# Mutating a nanobody against DNA recombination-mediator protein A

Target, DNA recombination-mediator protein A from Rhodovirinae: MTKELTYAGIGARRTPIQYRTSMEKAASSLAKMGFILHSGAAQGADESFELGCNSVQGRKRIFLPFKGFRRHQSEYCNPSKEARIIASTFHPNWENVGNTGRNFHARNVYQVLGFDMRTPVCFVLCWTPNGKHVGGTGQALRMADHYEIPILNFAIHSQEEISERILEIYERNTE

Starting nanobody, numbered sequentially along the chain: DVQLQASGGGSVQAGGSLRLSCVASQNISDFAFLGWYRQVPGSQRERVALIDDVITIYAGSVEGRFTISRDNAKNSIYLQMNNLKPEDSAVYYCRAILSGQYWGQGTQVTVSS

Predicted structure:
């Protein structure tokens, strides 16, 4: 019995175009390998991963902060109270986050830990400015670090390094 | 159902060259990755070289000496091995990655000092 292959394809809304192109290509290849994309339908990185995944009719789970976010058809929406509690652990200023913002961060829990919140993805693939755990994606990356989930960031890792690590993870989980 | 046929192995003296070939039964542009692995008896298979649509990746021990390439029209990949060393002696396997894992039959490379 093989472990389900999943990854979180996430990152900054303002991901530069060259990295968005790389994200599309990576998502296409990962889908061909049998990886299921976890993402959140946000502008920028999320959209790029989903485009690449769709290009080869890959499997995906798109987690929305609320039903109909950006007109996406996904039924994975309205994060649970448990997801919000977990999200609060990884946000440095949770008490000052509004209700809508808390839904975005709670949705990120599903991206990284799965819908059941007990099945971490095999790795996170992302771009953030200078490879830092910043912005809305920063909360998800701190969570990944806590659960010792590998983080591959186009800002600091070469495409060669990313491909080598993905193949290592793939081989470990399919043998 | 993918079939991979590897060939081109043989015996050479240290410093020599060999070219391995692998022919796939289907269009190789459909795969996520294609590449070569090698195995010495009693050891795990180790990655030697991989290629996808964008990049090539080499094990550190072969970088600068081996070159992987592909020919989509012939559904083939190749491994050009130059400046061979005795430690390169192994069974070489080609591999294709799609939803499943596919391996060719091995081809023996023996490098004598």
């Amino acid at each position: 019995m093989t472990k389900e292959l999943t990854y979180a394809g996430i990152g900054a809304r303002r991901t530069p175009i060259q990295y968005r192109t790389s994200m599309e290509k990576a998502a296409s290849s990962l889908a061909k390998m049998g990886f299921i994309l976890h993402s959140g339908a946000a502008q920028g990185a999320d959209e790029s991963f989903e485009l690449g995944c769709n290009s080869v009719q890959g499997r995906k789970r798109i987690f929305l902060p609320f039903k109909g976010f950006r007109r996406h058809q996904s039924e994975y929406c309205n994060p649970s109270k448990e997801a919000r509690i977990i999200a609060s652990t990884f946000h440095p200023n949770w008490e000052n986050v509004g209700n809508t913002g808390r839904n975005f961060h709670a949705r990120n829990v599903y991206q990284v830990l799965g819908f059941d919140m007990r099945t971490p993805v095999c790795f996170v693939l992302c771009w953030t400015p200078n490879g830092k755990h910043v912005g809305g994606t920063g909360q998800a990356l701190r969570m990944a670090d806590h659960y010792e989930i590998p983080i591959l960031n186009f800002a600091i890792h070469s495409q060669e390094e990313i491909s080598e690590r993905i193949l290592e993870i793939y081989e470990r989980n399919t043998e | 159902d993918v079939q991979l046929q590897a060939s081109g192995g043989g015996s050479v003296q240290a410093g020599g060259s060999l070219r391995l070939s692998c022919v796939a039964s289907q269009n190789i542009s459909d795969f996520a990755f294609l590449g070569w692995y090698r195995q010495v008896p009693g050891s795990q298979r180790e990655r030697v070289a991989l290629i996808d649509d964008v990049i090539t990746i080499y094990a550190g021990s072969v970088e600068g000496r081996f070159t992987i390439s592909r020919d989509n029209a012939k559904n083939s990949i190749y491994l050009q091995m130059n400046n061979l060393k005795p430690e390169d002696s192994a069974v070489y396997y080609c591999r294709a990655i799609l939803s499943g894992q596919y391996w060719g039959q091995g081809t023996q490379v023996t490098v004598s000092s």

Every structure and every change in binding described here was computed, and none was measured.

## 1. Mutant I55V

With I55V, in CDR2, the modelled interaction got much stronger. Ile55 had only grazed the target's Gln159, Glu160 and Ser163, whereas valine, one carbon smaller, packed against Gln159 and Glu160.

Elsewhere, the binder's Asp52 gained a hydrogen bond to target Ser163, Asp53 a salt bridge to Lys32, and Arg47 a contact with Leu167. The binder's Tyr37 lost its hydrogen bond to Glu171, while Phe33 came off Leu167 and Ile57 off Ser163. Such widespread change suggests that the shorter side chain let the nanobody settle differently against this helix. The mutant became the working design.

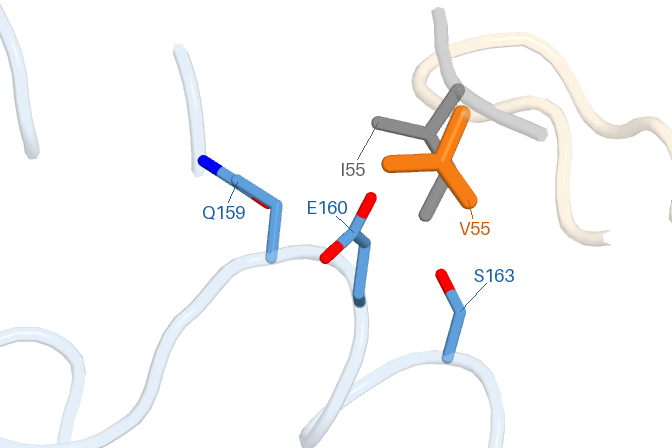
I55V beside target Gln159, Glu160 and Ser163, with the old side chain in gray, the new one in orange and target residues in blue. Each close-up shows one of several predicted models, with close polar atoms joined by dashes; some don't hold up in repeat predictions, and the text doesn't count them.

## 2. Mutant L98W

L98W, in CDR3, left computed binding about where it was. Leu98 had hardly reached the target's Lys32. Tryptophan did pack against that lysine, but the binder's Asp53 lost its salt bridge to it, so the two changes may have cancelled. The working design kept leucine.

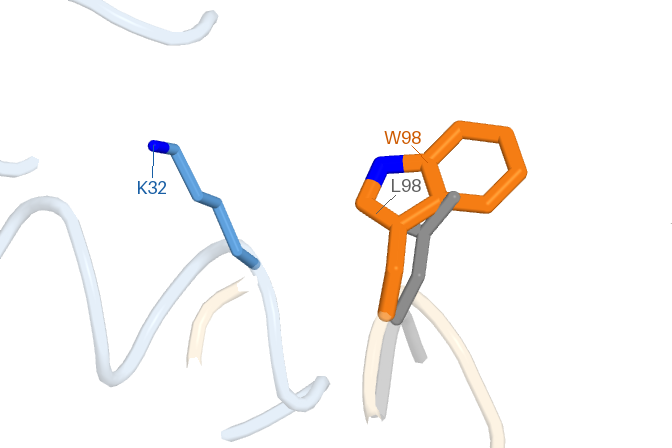
L98W with target Lys32.

## 3. Mutant V55R

Predicted affinity fell sharply with V55R. Valine had rested against the target's Gln159 and Glu160, and although arginine could in principle pair with that glutamate, the mutant had no reliably predicted binding arrangement. There were thus no new contacts to interpret, but a long side chain may simply not fit where even isoleucine did less well than valine. Val55 stayed.

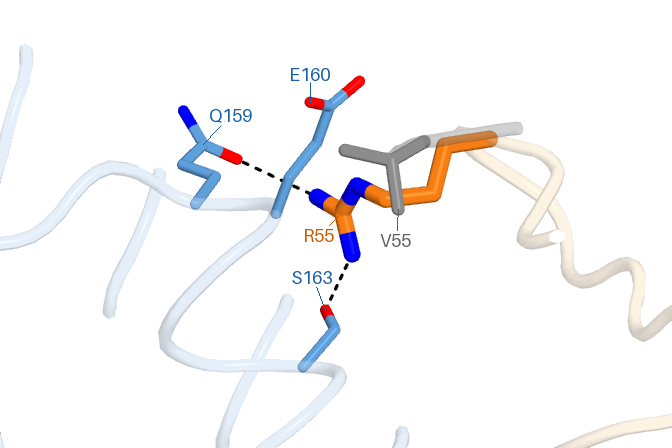
V55R with target Gln159, Glu160 and Ser163.

## 4. Mutant L98G

L98G was expected to enhance affinity greatly, and it joined the working design. Leucine had brushed the target's Lys32, and glycine made only glancing contact with Lys32, Met33 and Tyr170. The clearer change was in CDR1, where the binder's Phe33 now packed against target Ile166 and Leu167. Removing a bulky side chain, or allowing CDR3 a different backbone shape, probably helped that ring seat itself.

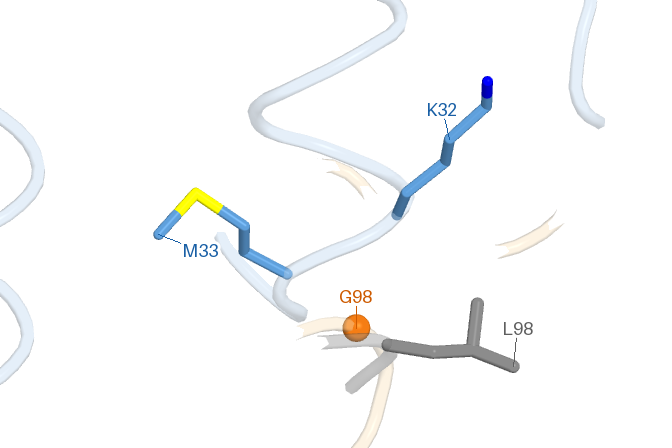
L98G with target Lys32 and Met33.

## 5. Mutant F33S

Computed binding went down with F33S. The binder's phenylalanine had bridged two helical segments of the target, touching Met33 on one and Ser163, Ile166 and Leu167 on the other. Serine held no consistent contact, presumably being too short and polar to cover this largely hydrophobic patch. Phe33 was retained.

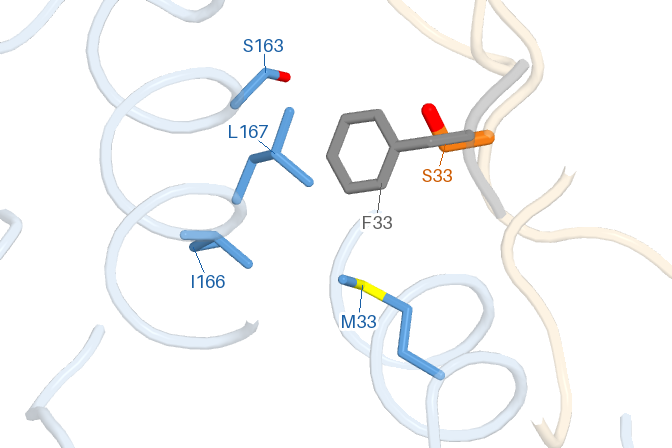
F33S with target Met33, Ser163, Ile166 and Leu167.

## 6. Mutant G98D

G98D made no real difference to predicted affinity. Like glycine, aspartate only skimmed the target's Lys32, Met33 and Tyr170, and it formed no salt bridge with the lysine. Glycine was therefore not essential. Both residues are compact and common in tight turns, which may be their advantage over leucine and tryptophan. The working design kept Gly98.

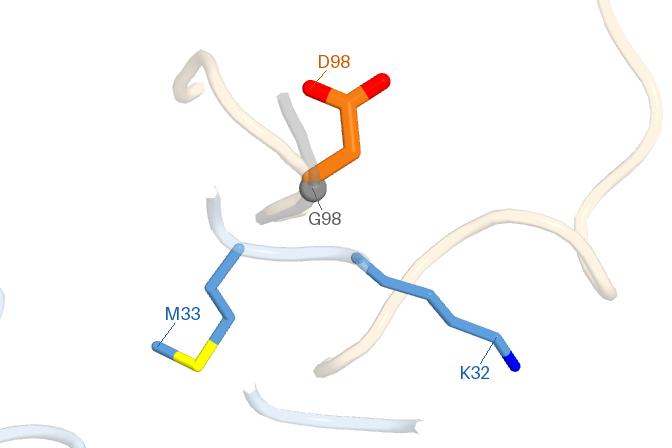
G98D with target Lys32 and Met33.

## 7. Mutant I57Q

The modelled interaction got much weaker with I57Q, in CDR2. Isoleucine had lain against the target's Glu160 and Glu164, which are one helical turn apart. Glutamine still touched Glu160 and hydrogen-bonded to its backbone, but no longer packed on Glu164. Glutamates have nonpolar stems, and covering both was apparently worth more than a hydrogen bond that water could also supply. Ile57 remained.

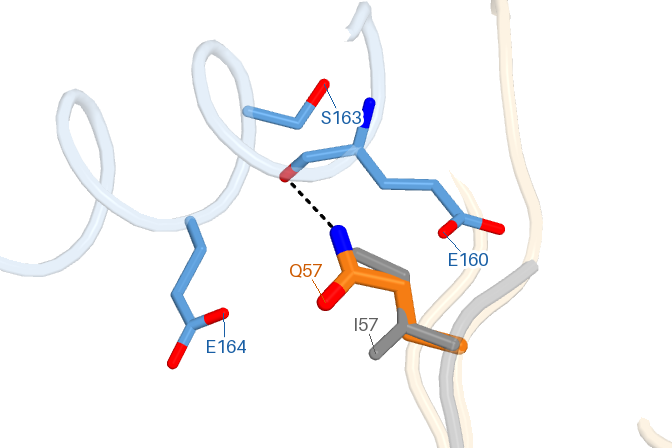
I57Q with target Glu160, Ser163 and Glu164.

## 8. Mutant A32R

A32R, in CDR1, was expected to reduce affinity severely. Arginine packed against the same target residues as alanine, Ser29 and Met33, but the backbone hydrogen bond between the binder's own Ser29 and target Lys32 disappeared. The larger side chain probably pushed the loop out of place, and its charge near the lysine may have added to the cost. The mutation was dropped.

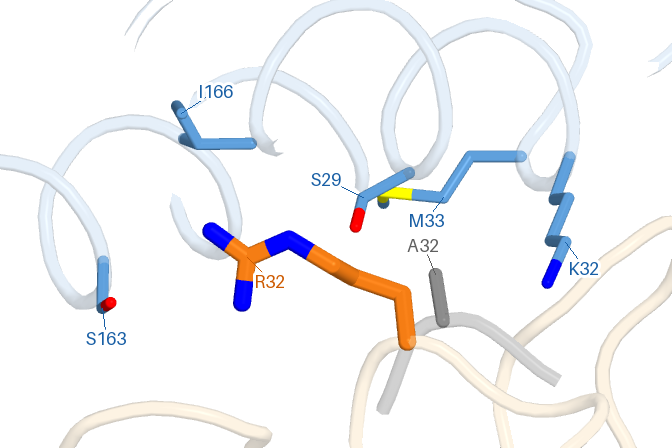
A32R with target Ser29, Lys32, Met33, Ser163 and Ile166.

## 9. Mutant I97V

Predicted affinity rose with I97V, in CDR3, and the mutation was carried forward. Valine packed against the target's Met33 and Tyr170 just as isoleucine had, while the binder's Arg47 lost its contact with Leu167. These contacts do not explain the gain, though a smaller branched side chain may fit this spot with less crowding.

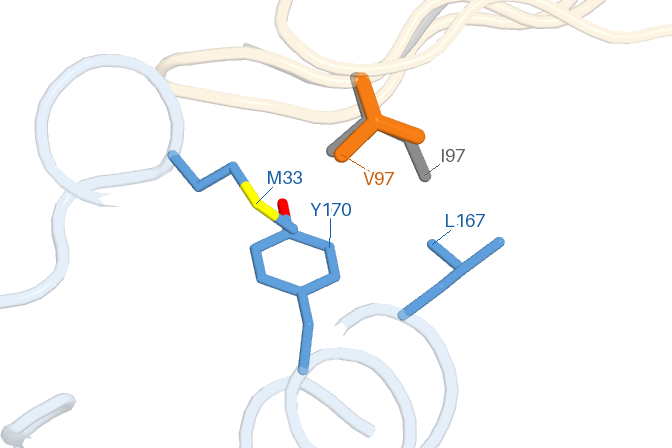
I97V with target Met33, Leu167 and Tyr170.

## 10. Mutant S99K

After S99K, in CDR3, the modelled interaction was about as strong as before. Serine had made a backbone-to-backbone hydrogen bond with the target's Lys32, and lysine preserved it. The backbones of binder residues 98 and 99 also gained hydrogen bonds to target Tyr170, without evident benefit. This position seems to work through its main chain, which would explain why the side chain mattered little. Ser99 stayed.

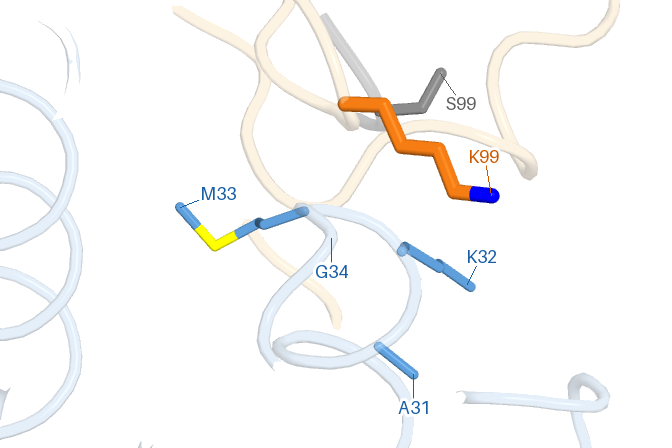
S99K with target Ala31, Lys32, Met33 and Gly34.

## 11. Mutant G100N

Computed binding held steady with G100N. Glycine and asparagine both sat at the fringe of the target's Tyr170, so this CDR3 position appeared to contribute little directly. The binder's Gln101 stopped packing on that tyrosine at no clear cost. The working design was unchanged.

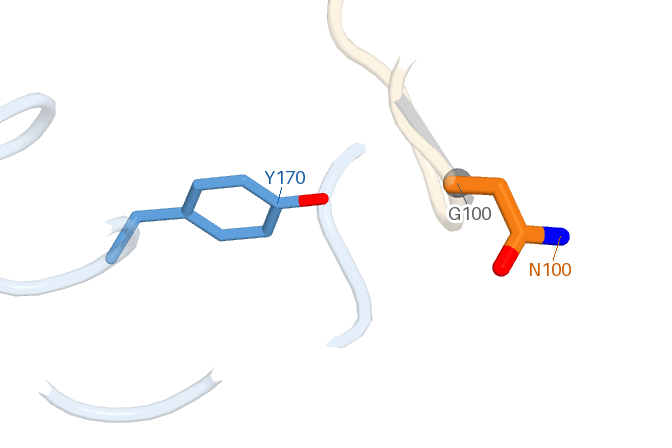
G100N with target Tyr170.

## 12. Mutant A32L

A32L sent predicted affinity steeply down. Leucine kept alanine's contacts with target Ser29 and Met33, and the binder's Gln101 gained a hydrogen bond to Thr174. As with arginine, however, the backbone hydrogen bond from binder Ser29 to target Lys32 was lost. Since a charged and a hydrophobic replacement had the same effect, size was the likely problem. Ala32 was kept.

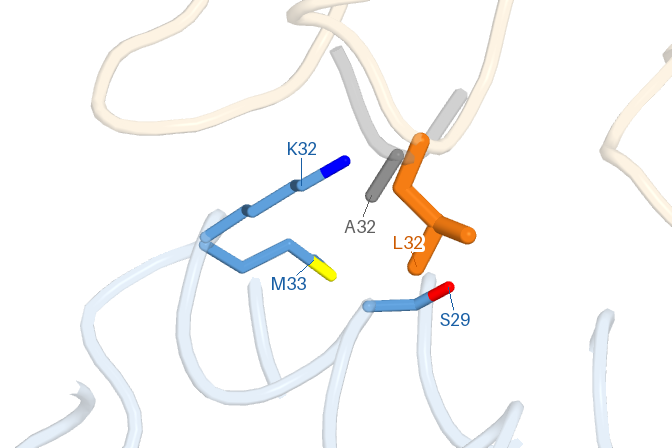
A32L with target Ser29, Lys32 and Met33.

## 13. Mutant S29D

S29D, in the binder's CDR1, was not expected to alter affinity appreciably. Aspartate maintained serine's backbone hydrogen bond to target Lys32, but its negative charge found no salt bridge. The backbone of binder Gly98 also picked up a hydrogen bond to Tyr170. Position 29, too, seems to rely on its main chain, and the working design kept serine.

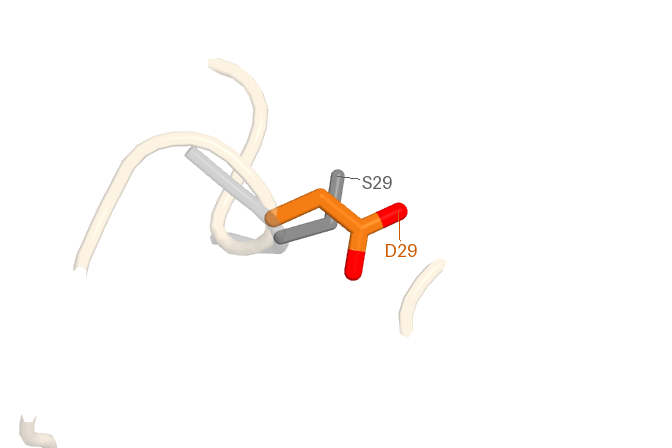
S29D, with no target residue near enough to be drawn.

## 14. Mutant V97T

With V97T, computed binding was essentially level. Valine had packed on the target's Met33 and Tyr170, and threonine packed on Leu167 and Tyr170 instead. Hydrogen bonds appeared from the binder's Gly98 backbone to Tyr170 and from Gln101 to Thr174. Threonine is close to valine in shape, so a compact branched side chain may matter more here than a purely nonpolar one. Val97 remained.

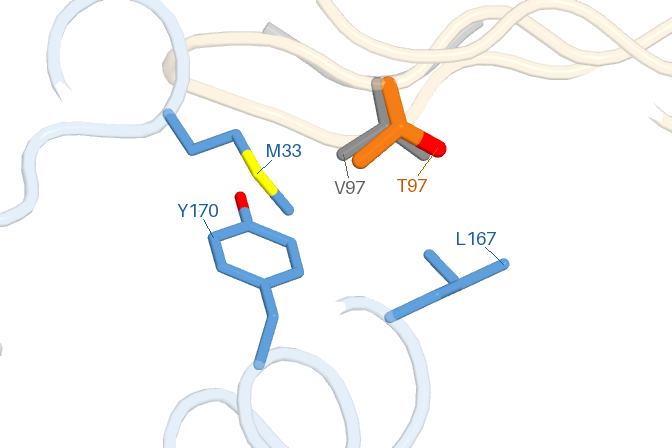
V97T with target Met33, Leu167 and Tyr170.

## 15. Mutant Q101F

Predicted affinity stayed much the same with Q101F, in CDR3. Glutamine had packed only on the target's Tyr170, while phenylalanine spread across Tyr170, Glu171, Thr174 and Glu175. The backbones of binder Gly98 and Gly100 also hydrogen-bonded to Tyr170. The extra contact lay on the target's polar C-terminal end, which may offer an aromatic ring little reward. The mutation was not adopted.

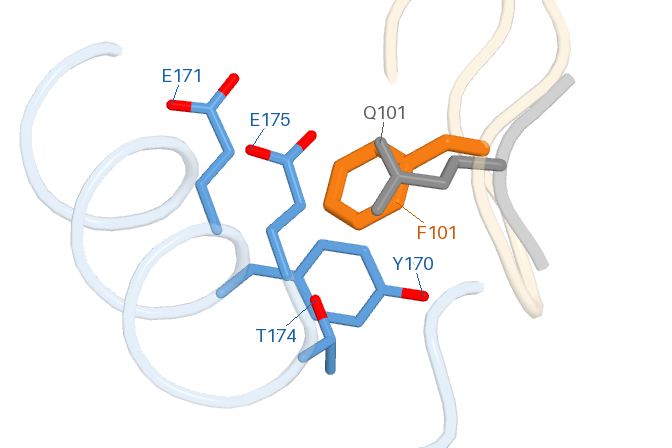
Q101F with target Tyr170, Glu171, Thr174 and Glu175.

## 16. Mutant L50G

Computed binding went far down with L50G, in CDR2. Leucine had packed against the target's Leu167, and glycine made no lasting contact. The binder's Phe33 also lost its hold on target Met33, Ser163 and Ile166, which suggests that Leu50 both covered Leu167 and helped position the ring. New hydrogen bonds from binder Tyr37 to Glu171 and Gln101 to Thr174 did not compensate, nor did Arg47 packing on Leu167. Leu50 was retained.

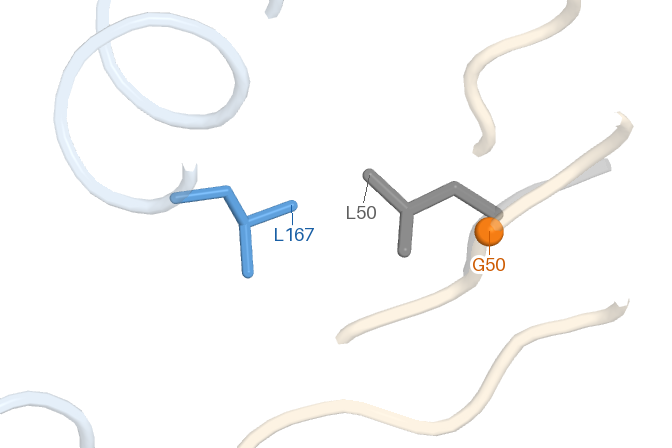
L50G with target Leu167.

## 17. Mutant Q101R

Q101R left the modelled interaction roughly unchanged. Arginine packed against the target's Tyr170, as glutamine had, and added a hydrogen bond to the backbone of Thr174. It formed no salt bridge with the nearby glutamates. With three quite different side chains faring alike, this looked like a tolerant edge position. Gln101 stayed.

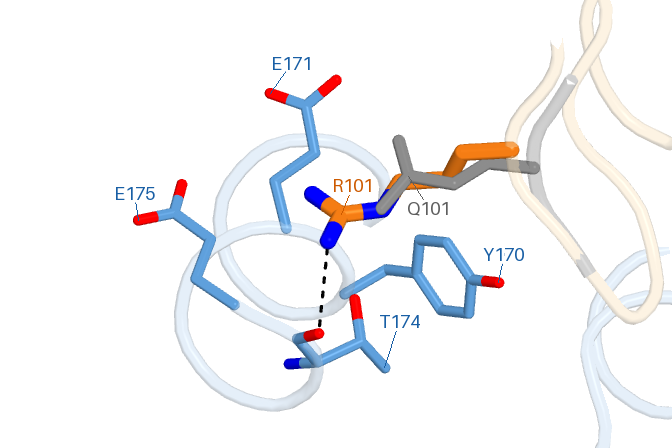
Q101R with target Tyr170, Glu171, Thr174 and Glu175.

## 18. Mutant G100F

G100F had no clear effect on predicted affinity. Despite its size, phenylalanine only brushed the target's Tyr170, as glycine had, so the ring probably pointed away from the interface. The binder gained hydrogen bonds from the Gly98 backbone to Tyr170 and from Ser99 to the Lys32 backbone, while Gln101 lost its packing on Tyr170. The working design kept Gly100.

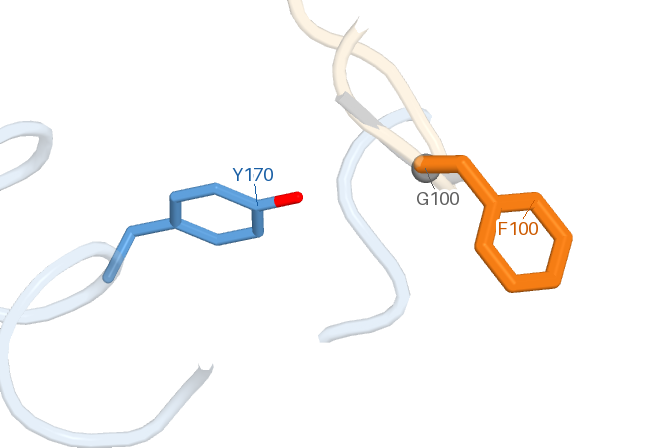
G100F with target Tyr170.

## What this target wants from a binder

The best design combined I55V, L98G and I97V, each a change to a smaller residue. Its interface was confidently modelled, and its predicted affinity was far above that of the starting nanobody.

Final sequence: DVQLQASGGGSVQAGGSLRLSCVASQNISDFAFLGWYRQVPGSQRERVALIDDVVTIYAGSVEGRFTISRDNAKNSIYLQMNNLKPEDSAVYYCRAVGSGQYWGQGTQVTVSS

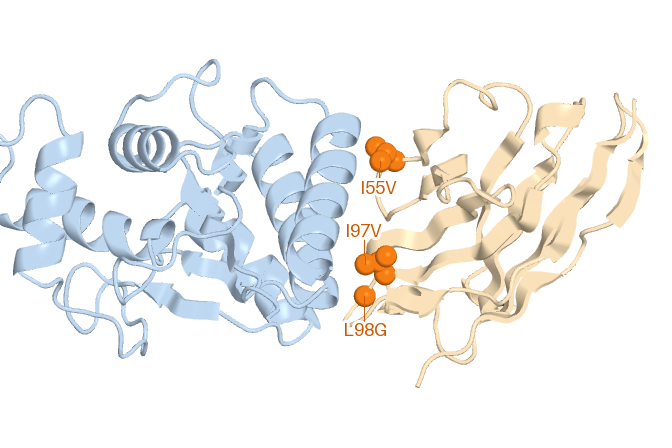
The final complex, with the target in pale blue, the binder in pale orange and side chains that differ from the start as orange spheres.

The predictions favor nonpolar cover for the target's helical patch of Met33, Ile166, Leu167 and Tyr170. The binder supplied it with an aromatic Phe33, an aliphatic Leu50 and a compact Val97, for which threonine served about equally well. Along the neighbouring polar surface, they favor branched aliphatic residues, with Val55 on target Gln159 and Glu160, and Ile57 across Glu160 and Glu164. Binder position 32 did best as alanine, and position 98 as glycine or aspartate.

Polar contacts surrounded this core. Binder positions 29 and 99 held target Lys32 through their backbones, and each tolerated a new side chain. The binder's Arg47 and Arg95 formed salt bridges with Glu164 and Glu171, and Asp52 hydrogen-bonded to Ser163, though none of those three was mutated to test its importance.

The predictions argue against bulk at binder positions 32, 55 and 98, against stripping down Phe33 or Leu50, and against trading the packing of Ile57 for a hydrogen bond. Larger side chains at the edge positions 100 and 101 brought no computed gain. They favor a close fit over the hydrophobic patch ahead of extra contacts around its rim.